# Exploring a nanobody interface with a cupin protein

The target, a cupin domain-containing protein from Scytonemataceae: MKKFTLSAELNQVSGISPRLFGVFNDSHLLGVVKINDAQGFWETHHQGEELLVILSGRARFIALIDGQKQVVEVGAGDILWIPKDAEHSAEIIEELHILFISPKDGNSARVEDGVNSQTERLAVHQQYLEQPFLTTMTK

The starting binder, a 117-residue nanobody: EVQLVESGGGLVQTGGSLRLSCTASGSISNFNDMGWYRQVPGTQYELVAGILRSGSTYYEDSVKGRFTISRDNAKNTLYLQMNSLKPEDTGMYYCAGRRGTKGYVSWGQGTQVTVSS

Modelled complex:
Amino acid sequence: MKKFTLSAELNQVSGISPRLFGVFNDSHLLGVVKINDAQGFWETHHQGEELLVILSGRARFIALIDGQKQVVEVGAGDILWIPKDAEHSAEIIEELHILFISPKDGNSARVEDGVNSQTERLAVHQQYLEQPFLTTMTK
Amino acid sequence: EVQLVESGGGLVQTGGSLRLSCTASGSISNFNDMGWYRQVPGTQYELVAGILRSGSTYYEDSVKGRFTISRDNAKNTLYLQMNSLKPEDTGMYYCAGRRGTKGYVSWGQGTQVTVSS
């Protein structure tokens, strides 16, 4: 049995990297993250759905679902349910603190042309959200 | 900064067992993941076994069923129990932990494991 105190875990978050709790039900990564800026950063989960529990902050999420653009504004206390294969992005209004439940495999991400501010976020996506284990090491 | 120090390596015969320990100078509960890596001279470092904060584990196929990774947060120590050792398990073994925003790895100086025929 494991206990995580969300306020304590969030205090350990530095920068844009998630703080991973583990793998839930052999399918999803569980963790917390702080997001100040996600404009021009898009991700898609090809192996399952995603739940985002908004702990604080405000944002407008944009998702492409069945060929249609959907826009939802979220804030503290909201849960956002993102379908499998829905490419999504966010405009951050106030820094988000999120508990995420995201597929551990089959994720992809991209950055819009000319949006260089998100290149580190793309790298973090590859490192933590698709491959939570360190597969190579440089001394 | 967290320092990691490996111990427990040595010379052992085929079929033997060793338990590696990795003691941290600070809390290991702050790592998103930790792992044991090995290197045979002239090769890349290979992840042998990994463990997440939840206790979820990973094992390289060649060690599944023979090696067990575990940790003791109270002692700030990561372990690798190595059973049924084979000569191909010979190498320098390193523990490493990943935390922070850049995927930076804290890792130790290594401990030699030599498995004789």

The site combines a target strand around Arg19 to Gly22, helical residues Gln127 and Tyr128, and a largely hydrophobic tail bearing Phe133, Leu134 and Met137. Numbering is sequential along each chain, without an antibody scheme, and all mutations are in the binder. Every structure and outcome here is computed, and none is measured.

## 1. What does Ser54Arg do in CDR2?

This mutation is computed to be unfavorable. Ser54 makes a backbone-to-backbone hydrogen bond with target Phe21, whereas the candidate has no reliable pose. A bulky side chain may crowd that close pairing.

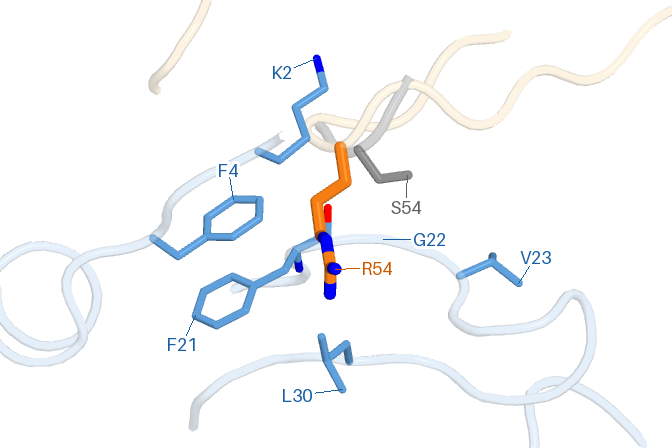
Ser54Arg overlaid on the earlier pose near target Phe21, with the old side chain gray, the new orange and target residues blue. These views use one predicted model apiece and draw its polar contacts as dashes; the text goes by what most predictions agree on, which may be fewer bonds.

## 2. How does Asn30Glu fare in CDR1?

It is expected to enhance affinity greatly, and becomes the working design. Asn30 hydrogen-bonds to target Arg19, but glutamate only grazes it, so a salt bridge is not the explanation. The pose shifts: binder Leu47, Ser54 and Tyr58 gain packing on target Phe133, Phe4 and Thr135 respectively, while binder Val105 leaves target Leu134. This rearrangement may supply the benefit.

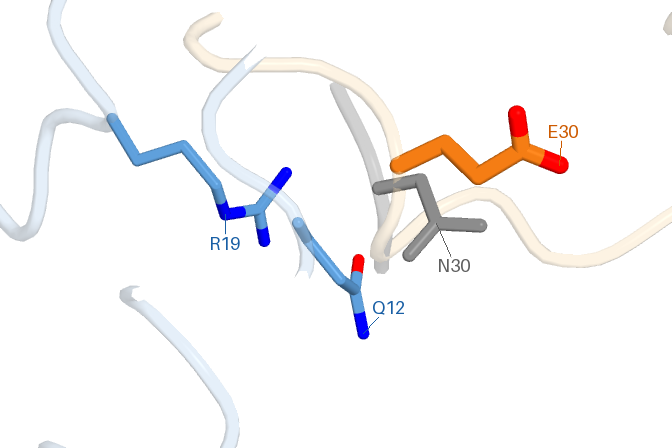
Asn30Glu beside target Gln12 and Arg19.

## 3. What follows from Arg53Lys in CDR2?

The swap is computed to be strongly unfavorable. Arg53 packs against target Phe4, forms a salt bridge with Glu9 and hydrogen-bonds to the Leu20 and Phe21 backbone, despite the like-charged Arg19 nearby. Lysine yields no dependable pose, suggesting that positive charge alone cannot replace arginine's flat, hydrogen-bonding tip.

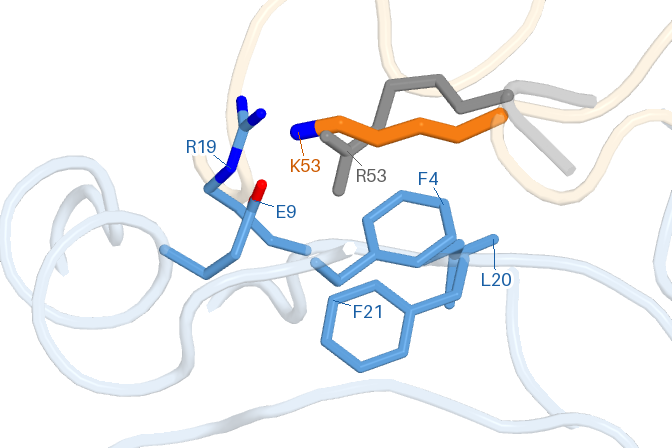
Arg53Lys overlaid on the earlier pose near target Phe4, Glu9 and Arg19.

## 4. What about Thr57Ile + Tyr58Lys in CDR2?

The pair is expected to enhance affinity substantially and joins Asn30Glu in the working design. Position 57 still only brushes target Phe133, and lysine, with its long hydrocarbon stem, packs on target Phe133 and Thr135 as tyrosine did.

Elsewhere, binder Asp33 gains a hydrogen bond to the backbone of target Leu134, and binder Tyr37 packs against that residue. Binder Arg53 trades its Glu9 salt bridge for packing on target Arg19, and binder Leu47 leaves target Phe133. Neither mutation can be credited alone.

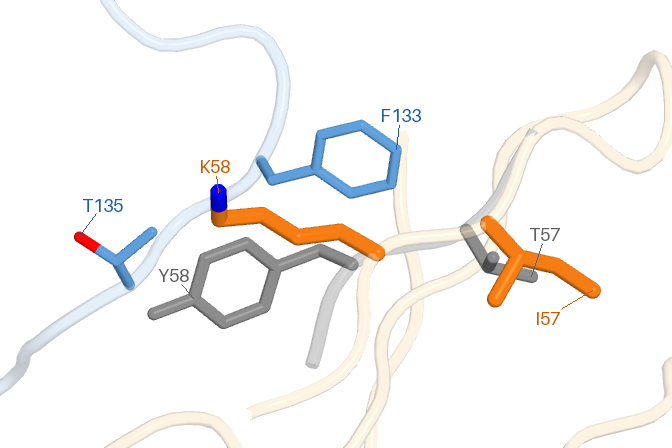
Thr57Ile + Tyr58Lys beside target Phe133 and Thr135.

## 5. How does Gly50Asp affect CDR2?

A large reduction in affinity is expected. Gly50 lies at the edge of target Phe133, and the aspartate candidate cannot be placed with confidence. A carboxylate may be poorly accommodated beside this nonpolar ring.

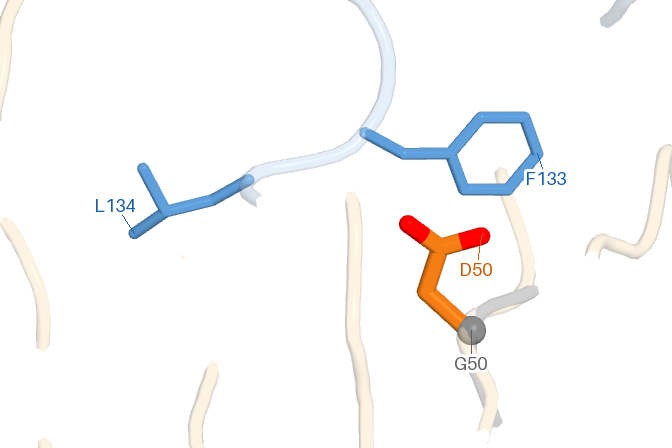
Gly50Asp overlaid on the earlier pose near target Phe133 and Leu134.

## 6. What does Gly100Met bring to CDR3?

It is computed to be highly unfavorable. Glycine's backbone hydrogen bond to target Tyr128 gives way to methionine packing on target Arg19. Binder Arg53 loses its own Arg19 packing and regains target Glu9, while binder Asp33 loses its bond to target Leu134. The added bulk seems to disturb neighboring contacts.

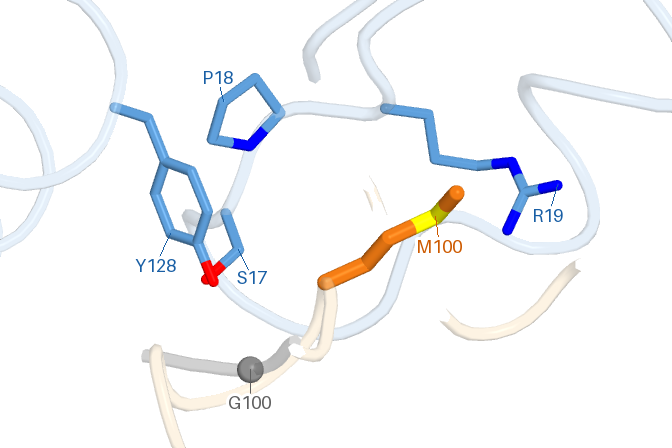
Gly100Met beside target Arg19 and Tyr128.

## 7. How does Arg53Met + Arg98Tyr perform?

This candidate is expected to reduce affinity sharply. In CDR3, Arg98 hydrogen-bonds to the backbone of target Gln127 and Gln131 and packs against Tyr128 and Leu134, while Arg53 holds the target strand. Replacing both leaves the pose uncertain, and their shares of the loss cannot be separated.

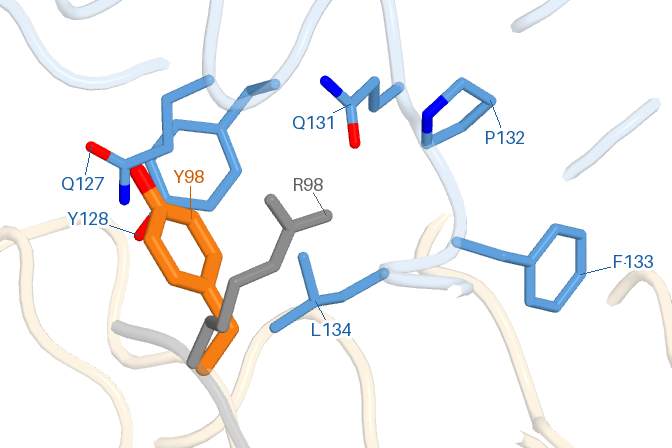
Arg98Tyr overlaid on the earlier pose near target Gln127, Tyr128, Gln131 and Leu134.

## 8. What happens with Asp33Asn + Lys58Tyr?

Together they are computed to be very unfavorable. Asp33 in CDR1 bonds to the target Leu134 backbone, and Lys58 rests on target Phe133 and Thr135; no trustworthy pose survives their replacement. Asparagine may be a weaker acceptor than aspartate, but the simultaneous return to Tyr58 obscures the cause.

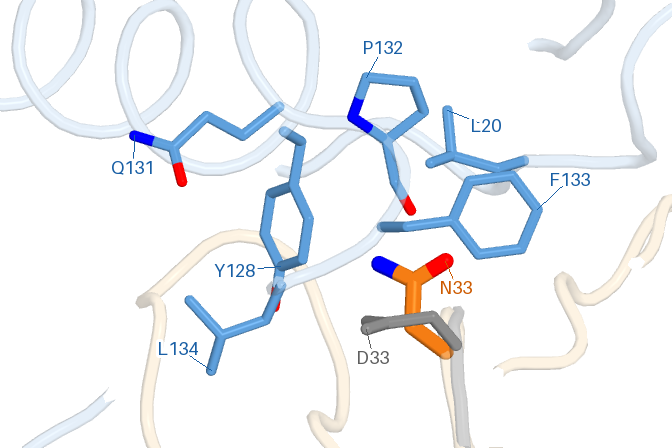
Asp33Asn overlaid on the earlier pose near target Phe133 and Leu134.

## 9. Where does Gly103Asn lead in CDR3?

It is expected to reduce affinity considerably. Asparagine packs against target Gln127 instead of making glycine's backbone hydrogen bond. Binder Gly100 and Asp33 also lose their bonds to target Tyr128 and Leu134, and binder Arg53 switches from target Arg19 to Glu9. The loop may depend on glycine's conformational freedom.

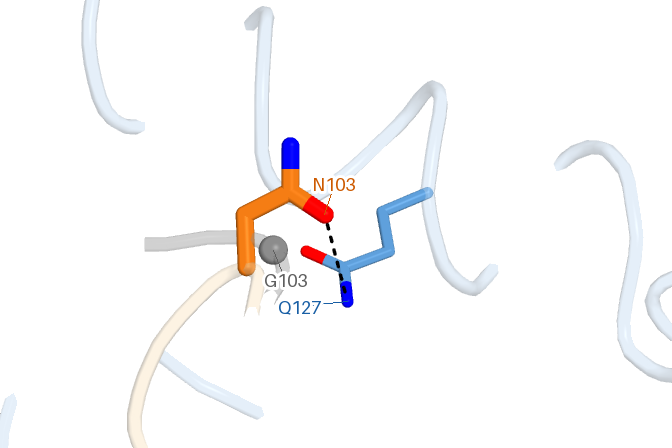
Gly103Asn beside target Gln127.

## 10. What comes of Gly100Leu + Tyr104Lys?

This CDR3 pair is computed to be markedly unfavorable. Leucine packs on target Arg19 without glycine's bond to Tyr128, and lysine makes no lasting contact where tyrosine skimmed target Gln127. Binder Asp33 again loses target Leu134 as binder Arg53 regains target Glu9. The resemblance to Gly100Met suggests position 100 is involved.

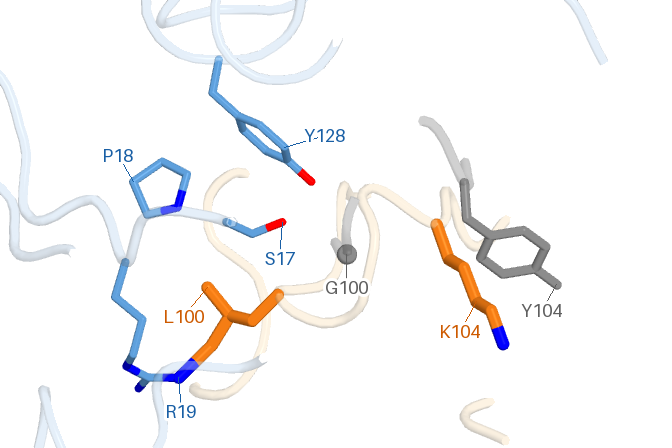
Gly100Leu + Tyr104Lys with target Arg19 and Tyr128.

## 11. What is the effect of Arg53Gly?

A steep reduction in affinity is expected. Glycine removes the side chain that lies against target Phe4, Arg19 and Phe21, and the model finds no convincing pose. Any relief of repulsion from target Arg19 apparently fails to compensate.

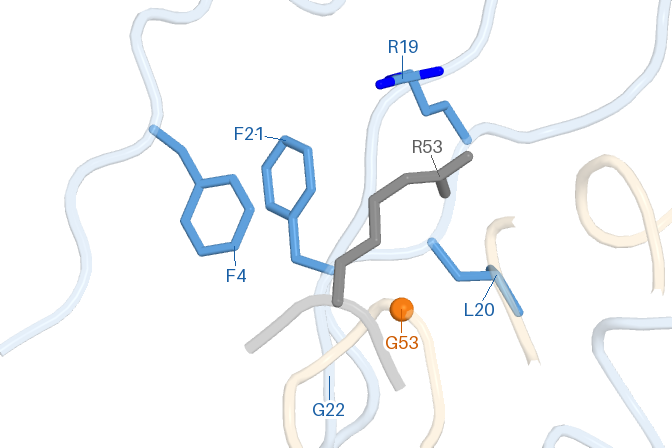
Arg53Gly overlaid on the earlier pose near target Phe4, Arg19 and Phe21.

## 12. How does CDR1 respond to Asn32Phe?

The mutation is computed to be strongly unfavorable. Asn32 hydrogen-bonds to the backbone of target Pro18 and Leu20 and packs against Leu20 and Tyr128. Phenylalanine is larger and lacks the amide for such bonds, which may explain its unresolved pose.

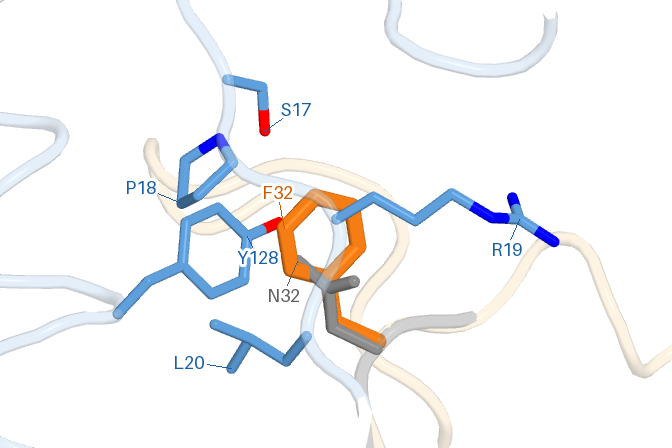
Asn32Phe overlaid on the earlier pose near target Pro18, Leu20 and Tyr128.

## 13. What does Leu52Phe + Arg53Lys change?

The combination is expected to reduce affinity greatly. Leu52 fits against target Gly22 and Phe133 beside Arg53's strand contacts, but this candidate has no credible pose. Arg53Lys was already costly alone, so little can be concluded about phenylalanine.

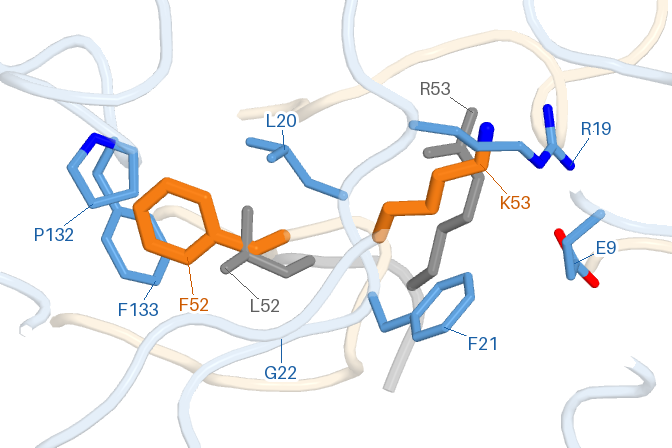
Leu52Phe + Arg53Lys overlaid on the earlier pose near target Phe21, Gly22 and Phe133.

## 14. And Leu52Asn + Arg53Tyr?

These mutations are computed to be highly unfavorable, with the binder's placement uncertain. Asparagine brings polarity to leucine's contact with target Phe133, and tyrosine replaces arginine's flexible reach along the target strand with a rigid ring. Either could be responsible.

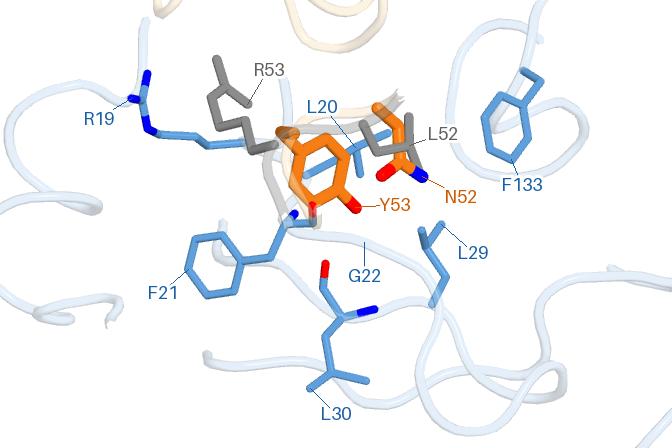
Leu52Asn + Arg53Tyr overlaid on the earlier pose near target Arg19, Phe21 and Phe133.

## 15. How does Ser29Asp + Ser54Trp turn out?

The pair is expected to reduce affinity heavily, and yields no reliable pose. Ser29 in CDR1 hardly meets target Arg19, whereas Ser54 packs on target Phe4 and bonds to the Phe21 backbone. Crowding at position 54 would echo Ser54Arg, though aspartate may contribute.

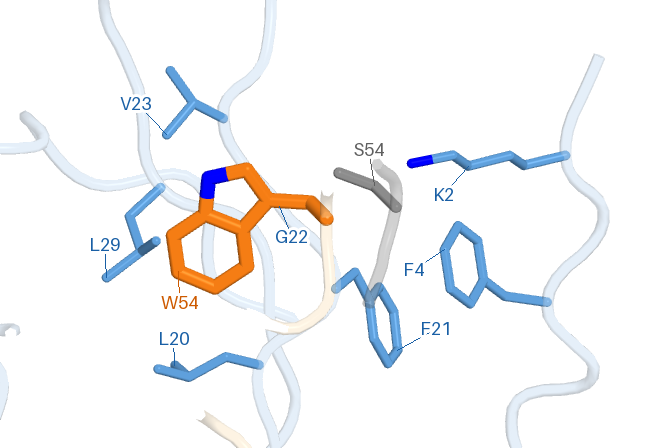
Ser54Trp near target Phe4, Phe21 and Val23.

## 16. What does Ala96Trp + Gly103Lys do to CDR3?

It is computed to be very unfavorable. Ala96 packs against target Met137, and Gly103 bonds through its backbone to target Gln127. With both enlarged, no dependable pose emerges, possibly because these close approaches leave little room.

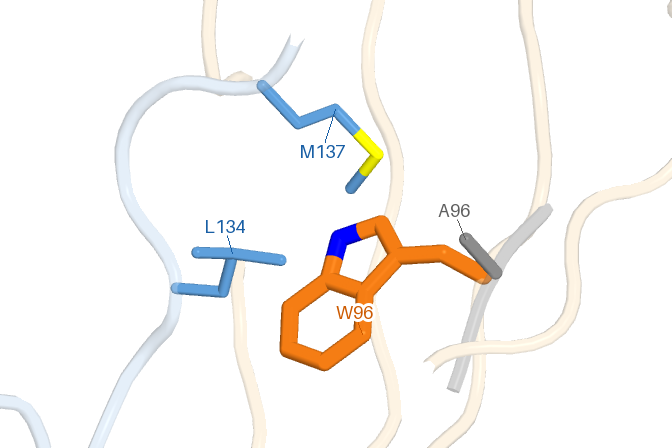
Ala96Trp overlaid on the earlier pose near target Leu134 and Met137.

## 17. What results from Arg98Gln?

Affinity is expected to be much reduced, and the pose becomes uncertain. Glutamine can donate hydrogen bonds, but it is shorter and uncharged. It probably cannot reach the backbone of both target Gln127 and Gln131 while covering Tyr128 and Leu134 as arginine does.

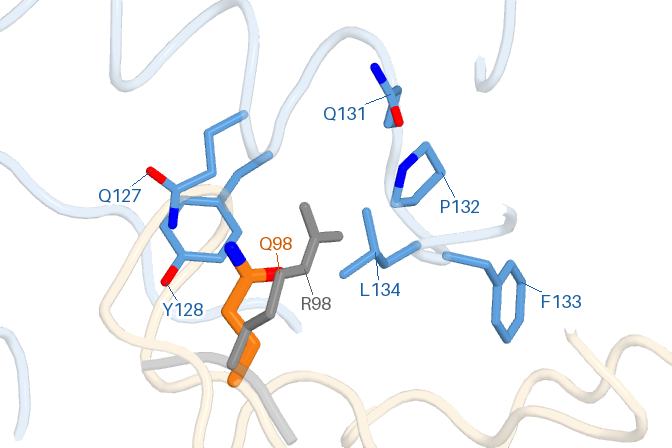
Arg98Gln overlaid on the earlier pose near target Gln127, Tyr128, Gln131 and Leu134.

## 18. What does Gly100Leu do alone?

By itself it is computed to be strongly unfavorable, so the loss does not require Tyr104Lys. Leucine packs on target Arg19 and makes a backbone hydrogen bond to Ser17 in place of Tyr128. Binder Asp33 loses target Leu134, and binder Arg53 exchanges packing on target Arg19 and Phe21 for the Glu9 salt bridge. As with methionine, new contacts appear to displace more useful ones.

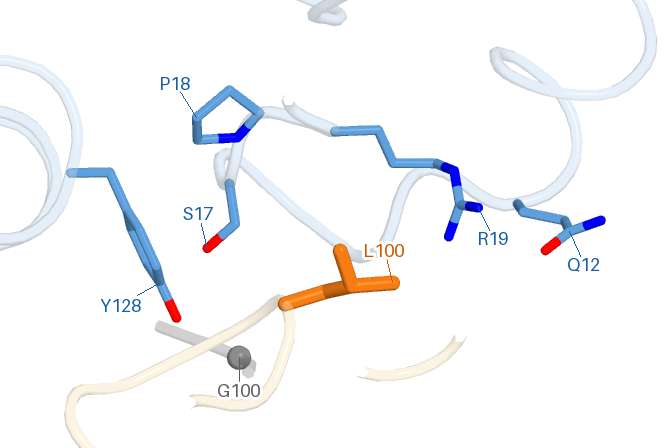
Gly100Leu beside target Ser17, Arg19 and Tyr128.

## What does this target want from a binder?

The best design carries Asn30Glu + Thr57Ile + Tyr58Lys. It has a confidently modelled interface and is expected to bind far better than the start.

Its sequence is: EVQLVESGGGLVQTGGSLRLSCTASGSISEFNDMGWYRQVPGTQYELVAGILRSGSIKYEDSVKGRFTISRDNAKNTLYLQMNSLKPEDTGMYYCAGRRGTKGYVSWGQGTQVTVSS

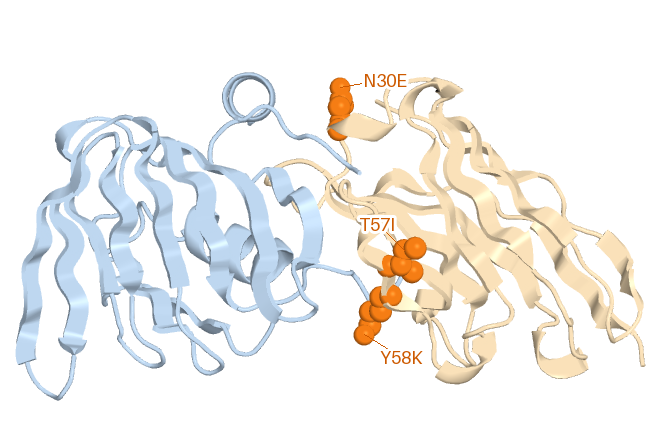
The final complex, target pale blue and binder pale orange, with Glu30, Ile57 and Lys58 side chains as orange spheres.

Along the target strand, the predictions favor a small amide at binder position 32, arginine at 53 and a small serine at 54, all hydrogen-bonding to target backbone. At the target helix they favor binder Arg98, with glycines at 100 and 103 allowing backbone bonds to target Tyr128 and Gln127.

On the target tail, the favored model has binder Leu52 and Lys58 against Phe133, binder Asp33 and Tyr37 bonding to the Leu134 backbone, and binder Ala96, Val105 and Trp107 around Met137. These residues' individual contributions are not isolated. Binder Glu30 and the Ile57 and Lys58 pair seem to help indirectly, by adjusting the overall fit.

The predictions argue against replacing binder Arg53 or Arg98, enlarging positions 32, 54, 100 or 103, or putting aspartate at 50. They also caution against judging by one attractive contact: the salt bridge to target Glu9 returns in several unfavorable candidates, each of which loses the bond between binder Asp33 and target Leu134.